Side-chain swaps in a minibinder against UPF0225 protein HGB38_29670

The target is UPF0225 protein HGB38_29670, from Actinomycetes.

Target sequence: MERIRTSGSERDHGRRCSDRKGRGVSGARRCPCGRGEAFDDCCGPVLRGERPAATAEALMRSRYTAFAVGDVAYLLRSWHPRTRPADLTLDPAQRWLFLDVTRTDRGGLFDDTGTVEFVAHYRDEDGRGTLHETSRFARSDGAWVYLDGTHAD

Starting minibinder sequence: QPSAYGERRRRRYVGRAARAFARFLRAFYRSSNRAEKERLIEDFARQFAEVLEKLERLVRRGPPEDREALREGARFLRELEKAARELAREI

Structure prediction before any mutation:
Amino acid sequence: MERIRTSGSERDHGRRCSDRKGRGVSGARRCPCGRGEAFDDCCGPVLRGERPAATAEALMRSRYTAFAVGDVAYLLRSWHPRTRPADLTLDPAQRWLFLDVTRTDRGGLFDDTGTVEFVAHYRDEDGRGTLHETSRFARSDGAWVYLDGTHAD
Amino acid sequence: QPSAYGERRRRRYVGRAARAFARFLRAFYRSSNRAEKERLIEDFARQFAEVLEKLERLVRRGPPEDREALREGARFLRELEKAARELAREI
């Protein structure tokens, strides 16, 4: 029997990875990436290294989930070696609310490159905001990795 | 005998499709999520149709000496499509 819980704005502490609402959620928390599936059926296995992201969109959604749960190690592992930052610090005051993938180009099973355009919504100490990015992806040793992104204002 | 150009085109399309099919199989069998399996099938089928159409166009419009080699490539692609459809029925 397995019990788990969600990210989000509510916390009792230490949750990541933990659903801490105190109401006995029956073991599946909704994946932050917004496909409407449980985390353990969606991005969880990808973050845990149990299976690769099959498409650029799947990789992008897994990275959004990693931002939402604070998984810096996964963000660095899923970054192309040539564009990866030396270090990465996430803003602890920033909470990701939801993700809207608006367009994809290539990035499928037949492709070695692709792009994903999205709008990610967040809240921080200044209120609500958005990040509108077109992210580039490529295969590195057969696996999708993040290259970089351009931002629209 | 097919031309060197015709053989390179056949190998290019067949190779691309074979690599994509291998990626499809790996992802399909590693997934325990029906919705993910359905998305994989749809993504494969969409791109596959584009590749097959391009190859069939070459069969129709290409040099006569290349026609049989290109048809062989198209038959291979249709066998991959059939295999993917059989997997789709299993979910």

All structures and binding outcomes here were predicted by computation, and none was measured.

The first mutant combined N33W and A35Q, and it ranked worse than the starting design, which remained the reference, meaning the best design so far. In a binder loop, N33 had hydrogen-bonded to target E37 and the backbone of target D41, while A35 on helix 2 only grazed E37. The mutant could not be placed reliably on the target. Losing the asparagine's bonds is a plausible cost, but the two swaps cannot be separated.

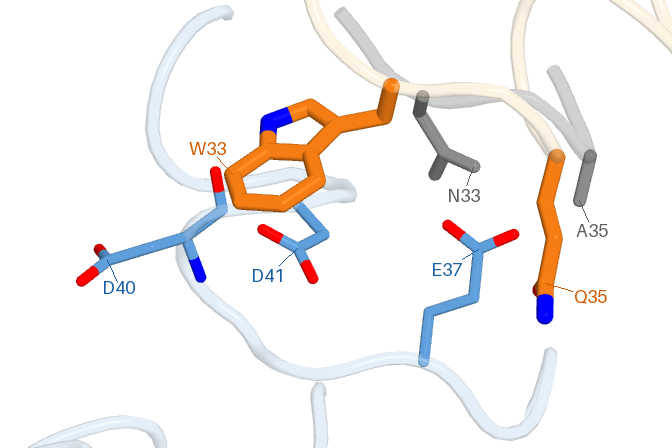
N33W and A35Q near target E37, D40 and D41, with old side chains in gray, new ones in orange and target residues in blue. Throughout, dashed lines are the polar contacts of just the one model drawn; the text counts only contacts that most of the models share.

With A20D and F24W, both on helix 1, predicted binding was greatly reduced. A20 had rested against target L109 and F110, and F24 against L109. No dependable model of the complex emerged. Those target residues form a hydrophobic patch on a loop, so burying a charge there, crowding it with a larger ring, or both could be responsible.

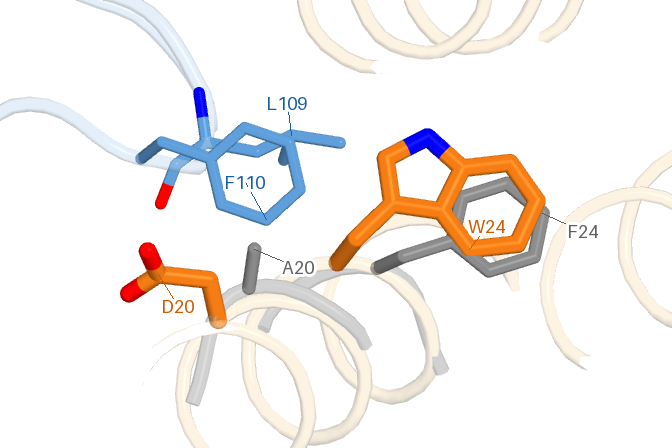
A20D and F24W beside target L109 and F110.

The helix 1 swaps R10F and R16K left predicted binding essentially unchanged and were not kept. Position 10 made no lasting contact with either side chain. R16 had lain against target F110, hydrogen-bonded to its backbone and formed a salt bridge with target D111. Lysine kept only the packing, while binder N33 settled against target D41. The contacts do not show why losing the polar bonds cost so little.

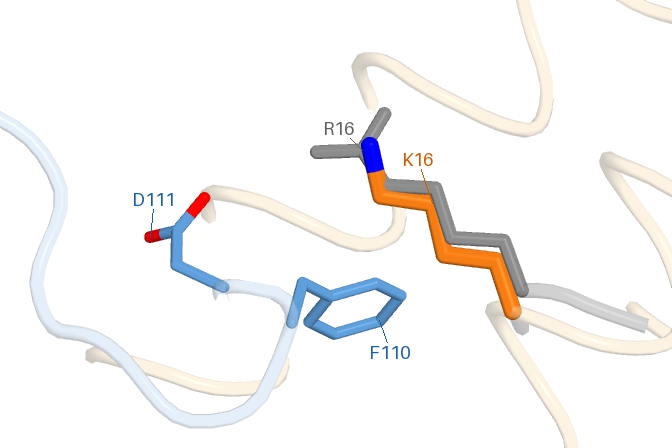
R16K with target F110 and D111.

A20Y, made alone, was expected to hurt badly. The alanine's methyl group had fitted against target L109 and F110, and with tyrosine there the binder found no clear binding position. Aromatic rings often suit hydrophobic patches, but this spot probably lacks the room for one.

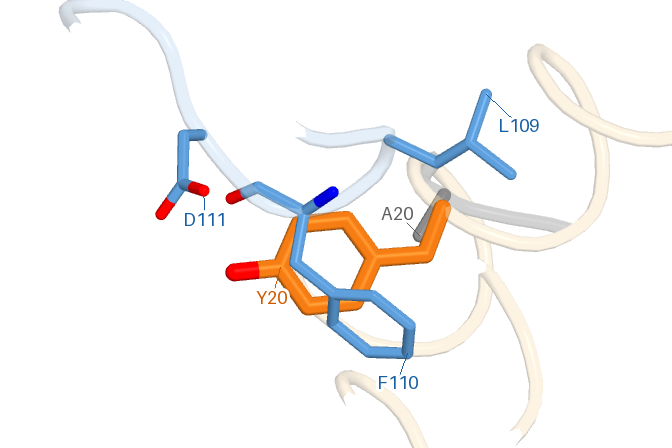
A20Y laid onto the reference's pose, near target L109, F110 and D111.

A mutant carrying Q47I and F48W on helix 2 ranked far worse. Both original residues had touched target F110, and Q47 had also hydrogen-bonded to target D111 and the backbone of L109 and F110. The new contacts were too uncertain to read. An isoleucine side chain cannot make those bonds and tryptophan adds bulk, so either swap may have done the damage.

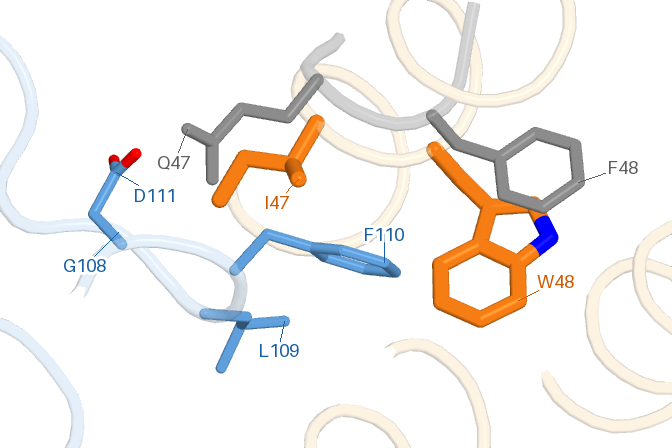
Q47I and F48W along target G108, L109, F110 and D111.

The single swap F48S was expected to enhance affinity greatly, and this mutant became the reference. The phenylalanine had pressed against target F110. Serine hardly reached it, but L77 on the binder's helix 3 now made contact with F110. One reading is that the large ring had kept F110 from settling between the helices, a reminder that a residue in contact can also be in the way.

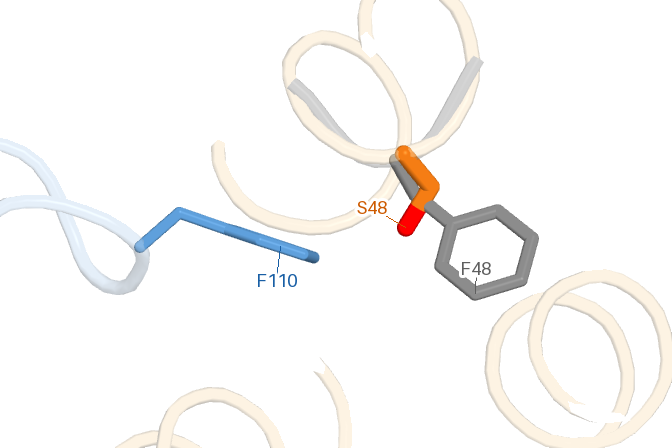
F48S next to target F110.

On this new reference, A20I was expected to give a much weaker binder. Alanine had sat against target L109 and F110, whereas the isoleucine mutant had no trustworthy placement. Since isoleucine is also hydrophobic, size is the likelier problem, in keeping with the tyrosine and aspartate mutants at this position.

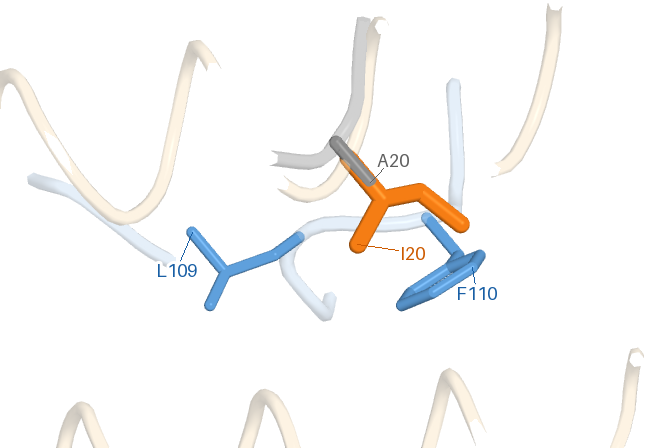
A20I superimposed on the reference's pose, with target L109 and F110.

Pairing A35E with L77W sharply reduced predicted binding. A35 had only brushed target E37, and L77 had been leaning on target F110. The resulting complex was uncertain, so any explanation is tentative: glutamate could repel E37, and tryptophan could crowd the space around F110.

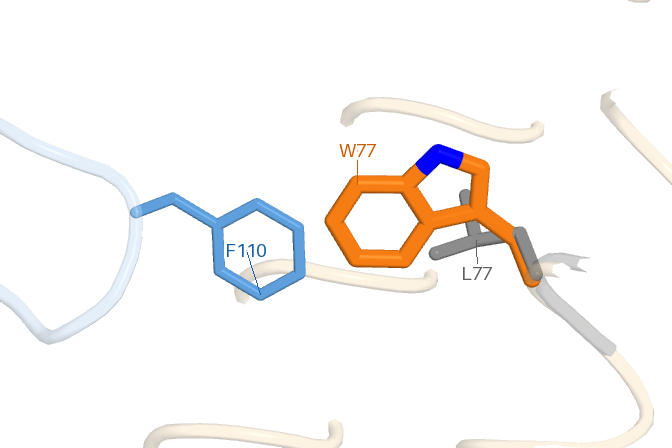
L77W laid onto the reference's pose, beside target F110.

Next came F44W on helix 2, which ranked far worse. Like phenylalanine, tryptophan lay against target L109 and F110, and binder N33 and S48 even gained packing on target D41 and F110, respectively. However, binder Q47 lost its hydrogen bonds to target D111 and the F110 backbone. The larger ring may have shifted the target loop enough to disturb a neighbor's bonds.

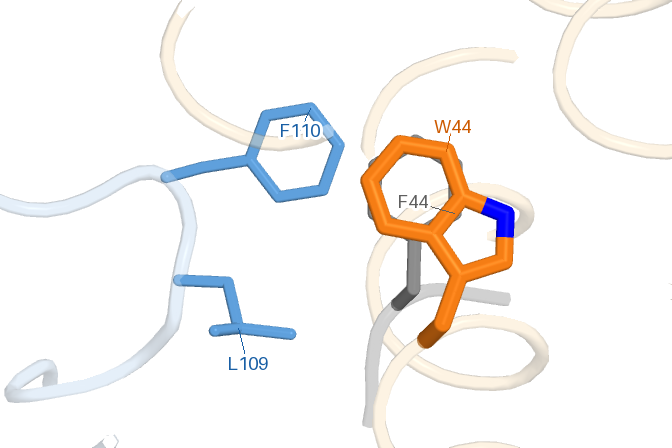
F44W against target L109 and F110.

R30L, on helix 1, improved predicted binding and joined F48S in the reference. The arginine had hydrogen-bonded to the backbone of target E50 and lain alongside target R51. Leucine gave up the bond but kept the contact with R51, and binder N33 gained packing against target D41. A neutral side chain may suit this spot because it can touch R51 without bringing a second positive charge near it.

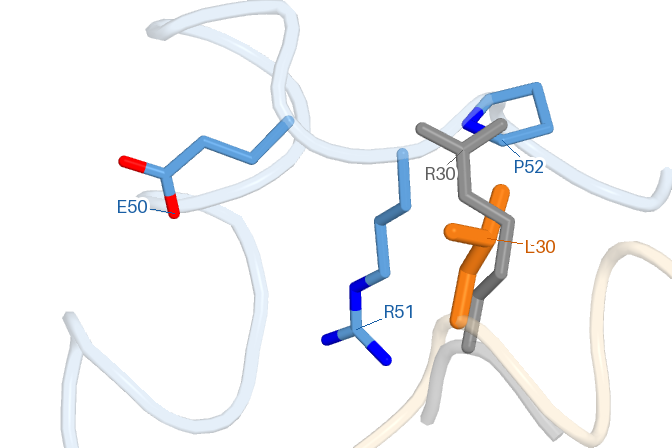
R30L near target E50, R51 and P52.

The helix 1 swap R23Q was expected to reduce affinity. R23 had formed a salt bridge with target D112, hydrogen-bonded to the backbone of target L109, and touched both L109 and target R139. Glutamine stayed against R139 and found the backbone of target G142, but let go of L109 and D112. Those links apparently mattered more than relief from the like charge of R139.

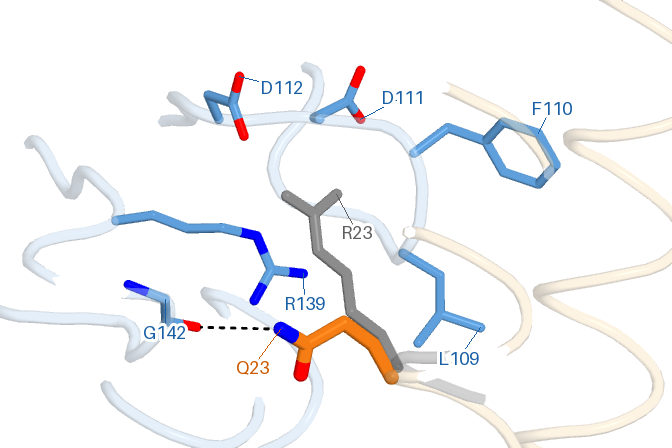
R23Q among target L109, D112, R139 and G142.

Together, R23W and Q47Y ranked far below the reference. Both original residues had made polar links to the same target loop, R23 with D112 and the L109 backbone, and Q47 with D111 and the backbone of L109 and F110. No convincing bound arrangement was found. The bulky rings probably disrupted this network, though the share of each is unknown.

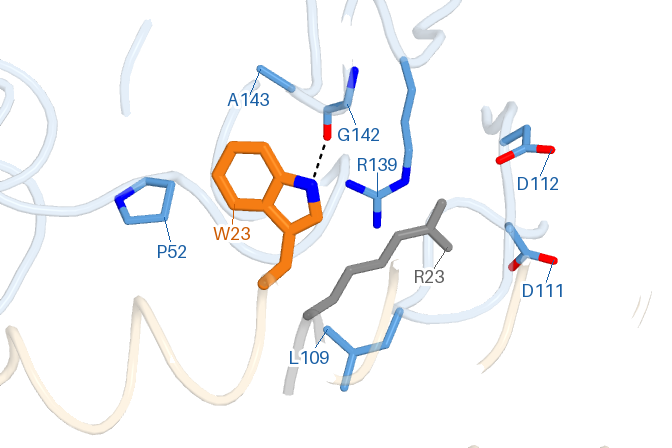
R23W with target L109, D112 and R139 among the surrounding residues.

Predicted binding was also much reduced when R23N was combined with F44I. The short asparagine scarcely reached target L109 and R139, and the salt bridge and backbone bond were gone. I44 still touched target L109 and F110. New contacts from binder A17 and S48 to F110, and from binder R26 to target P52, did not compensate. The losses at position 23 are a likely factor, but F44I may have contributed.

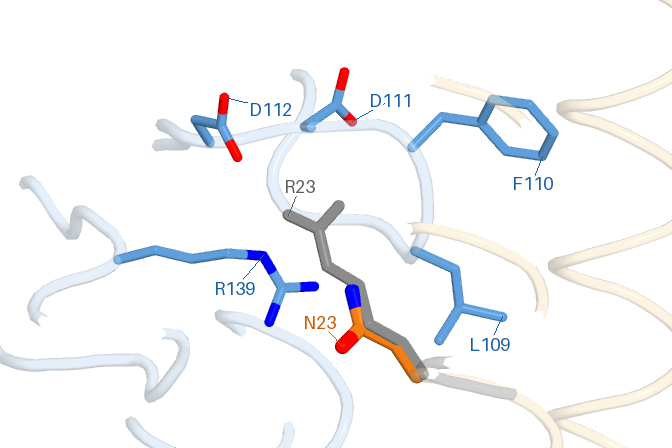
R23N near target L109, D112 and R139.

The A35R mutant ranked about level with the reference and was not carried forward. Where alanine had barely reached target E37, arginine lay against it and formed a salt bridge, and binder R26 also met target P52. A salt bridge can add little when both charges are already well served by water, which may have been the case here.

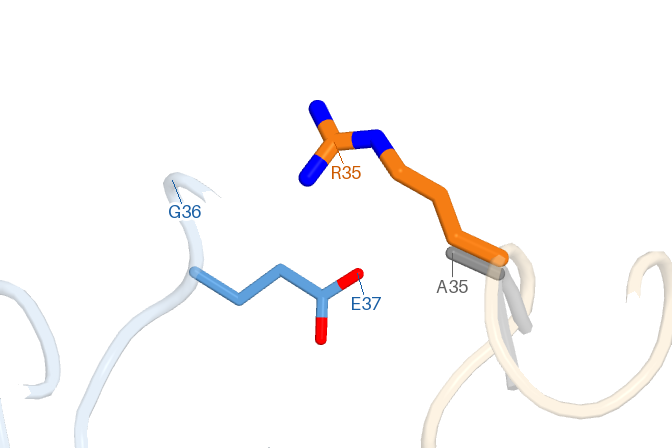
A35R beside target G36 and E37.

After F24L and F76A, predicted binding was about the same, so the reference stood. Leucine preserved the contact with target L109, and position 76 on helix 3 had no consistent contact before or after. Elsewhere, binder D43 gained packing and a backbone hydrogen bond at L109, and binder A17 reached target F110. Meanwhile, binder F44 lost L109, and Q47 lost its L109 backbone bond and its contact with target G108. Gains and losses may have balanced.

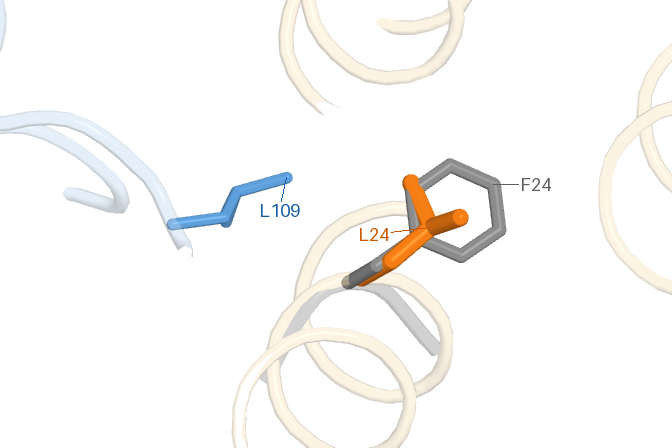
F24L next to target L109.

R23K was expected to make a weaker binder. Lysine remained against the positively charged target R139 but lost the salt bridge to target D112 and the contacts with target L109. Charge alone therefore seems insufficient. Arginine's longer reach and forked tip probably let it engage the acid and the backbone together.

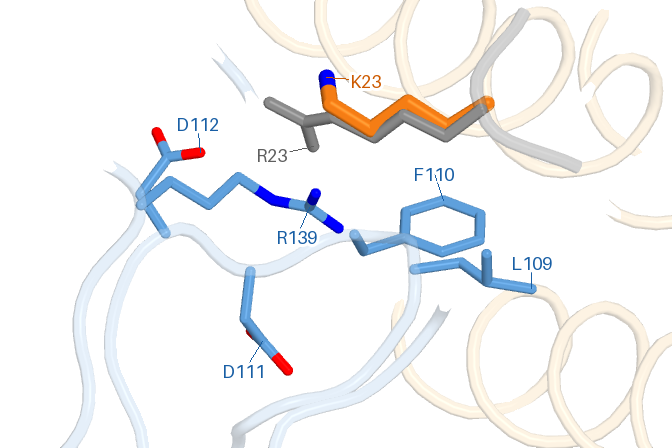
R23K with target L109, D112 and R139.

The combination of F24L and N33S was expected to help, and both swaps were kept. L24 still touched target L109. S33 retained the hydrogen bond to target E37 but released target D41, which bonded to binder S32 instead. Binder A17 and R26 gained contacts with target F110 and P52, respectively. The earlier neutral result with F24L hints that the loop change mattered, but neither swap was tested alone.

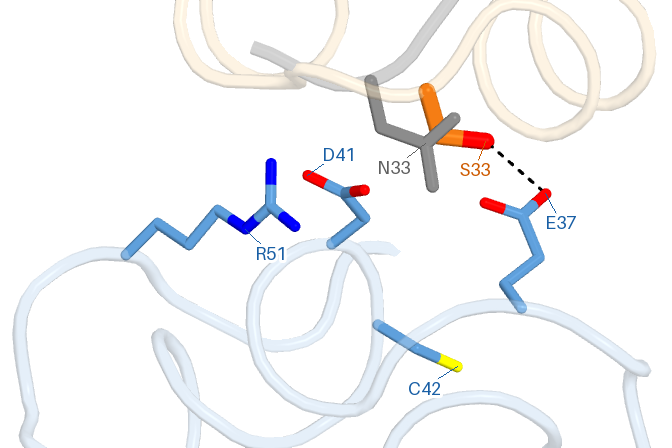
N33S near target E37, D41, C42 and R51.

This mutant, carrying F24L, R30L, N33S and F48S, was the best of the series. It ranked far better than the start, and its interface was predicted with confidence.

Final minibinder sequence: QPSAYGERRRRRYVGRAARAFARLLRAFYLSSSRAEKERLIEDFARQSAEVLEKLERLVRRGPPEDREALREGARFLRELEKAARELAREI

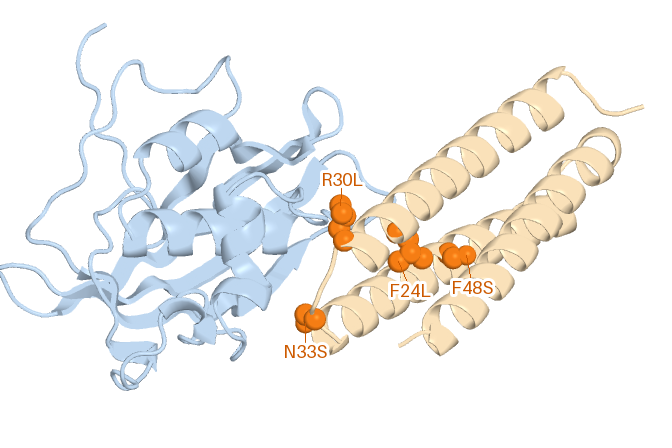
The whole final complex, with the target in pale blue, the binder in pale orange and the side chains that differ from the start as orange spheres.

The predictions favor a binder that surrounds target L109 and F110 without crowding them. That means alanine at binder position 20, a small residue such as serine at 48, phenylalanine at 44, and leucine or phenylalanine at 24, with A17, L40 and V51 completing the hydrophobic surface. Around that patch, they favor arginine at 23 to reach target D112 and the L109 backbone. Glutamine at 47 bonds to target D111 and the loop backbone and also looks worth keeping, although it was only changed alongside other swaps.

Farther out, the models prefer leucine to arginine at binder position 30, beside target R51, and small polar loop residues at 32 and 33, facing target D41 and E37. An added salt bridge from position 35 brought no clear benefit. Above all, the predictions argue against enlarging position 20, placing tryptophan around target L109 and F110, and giving up the polar links that binder R23 and Q47 make to that loop.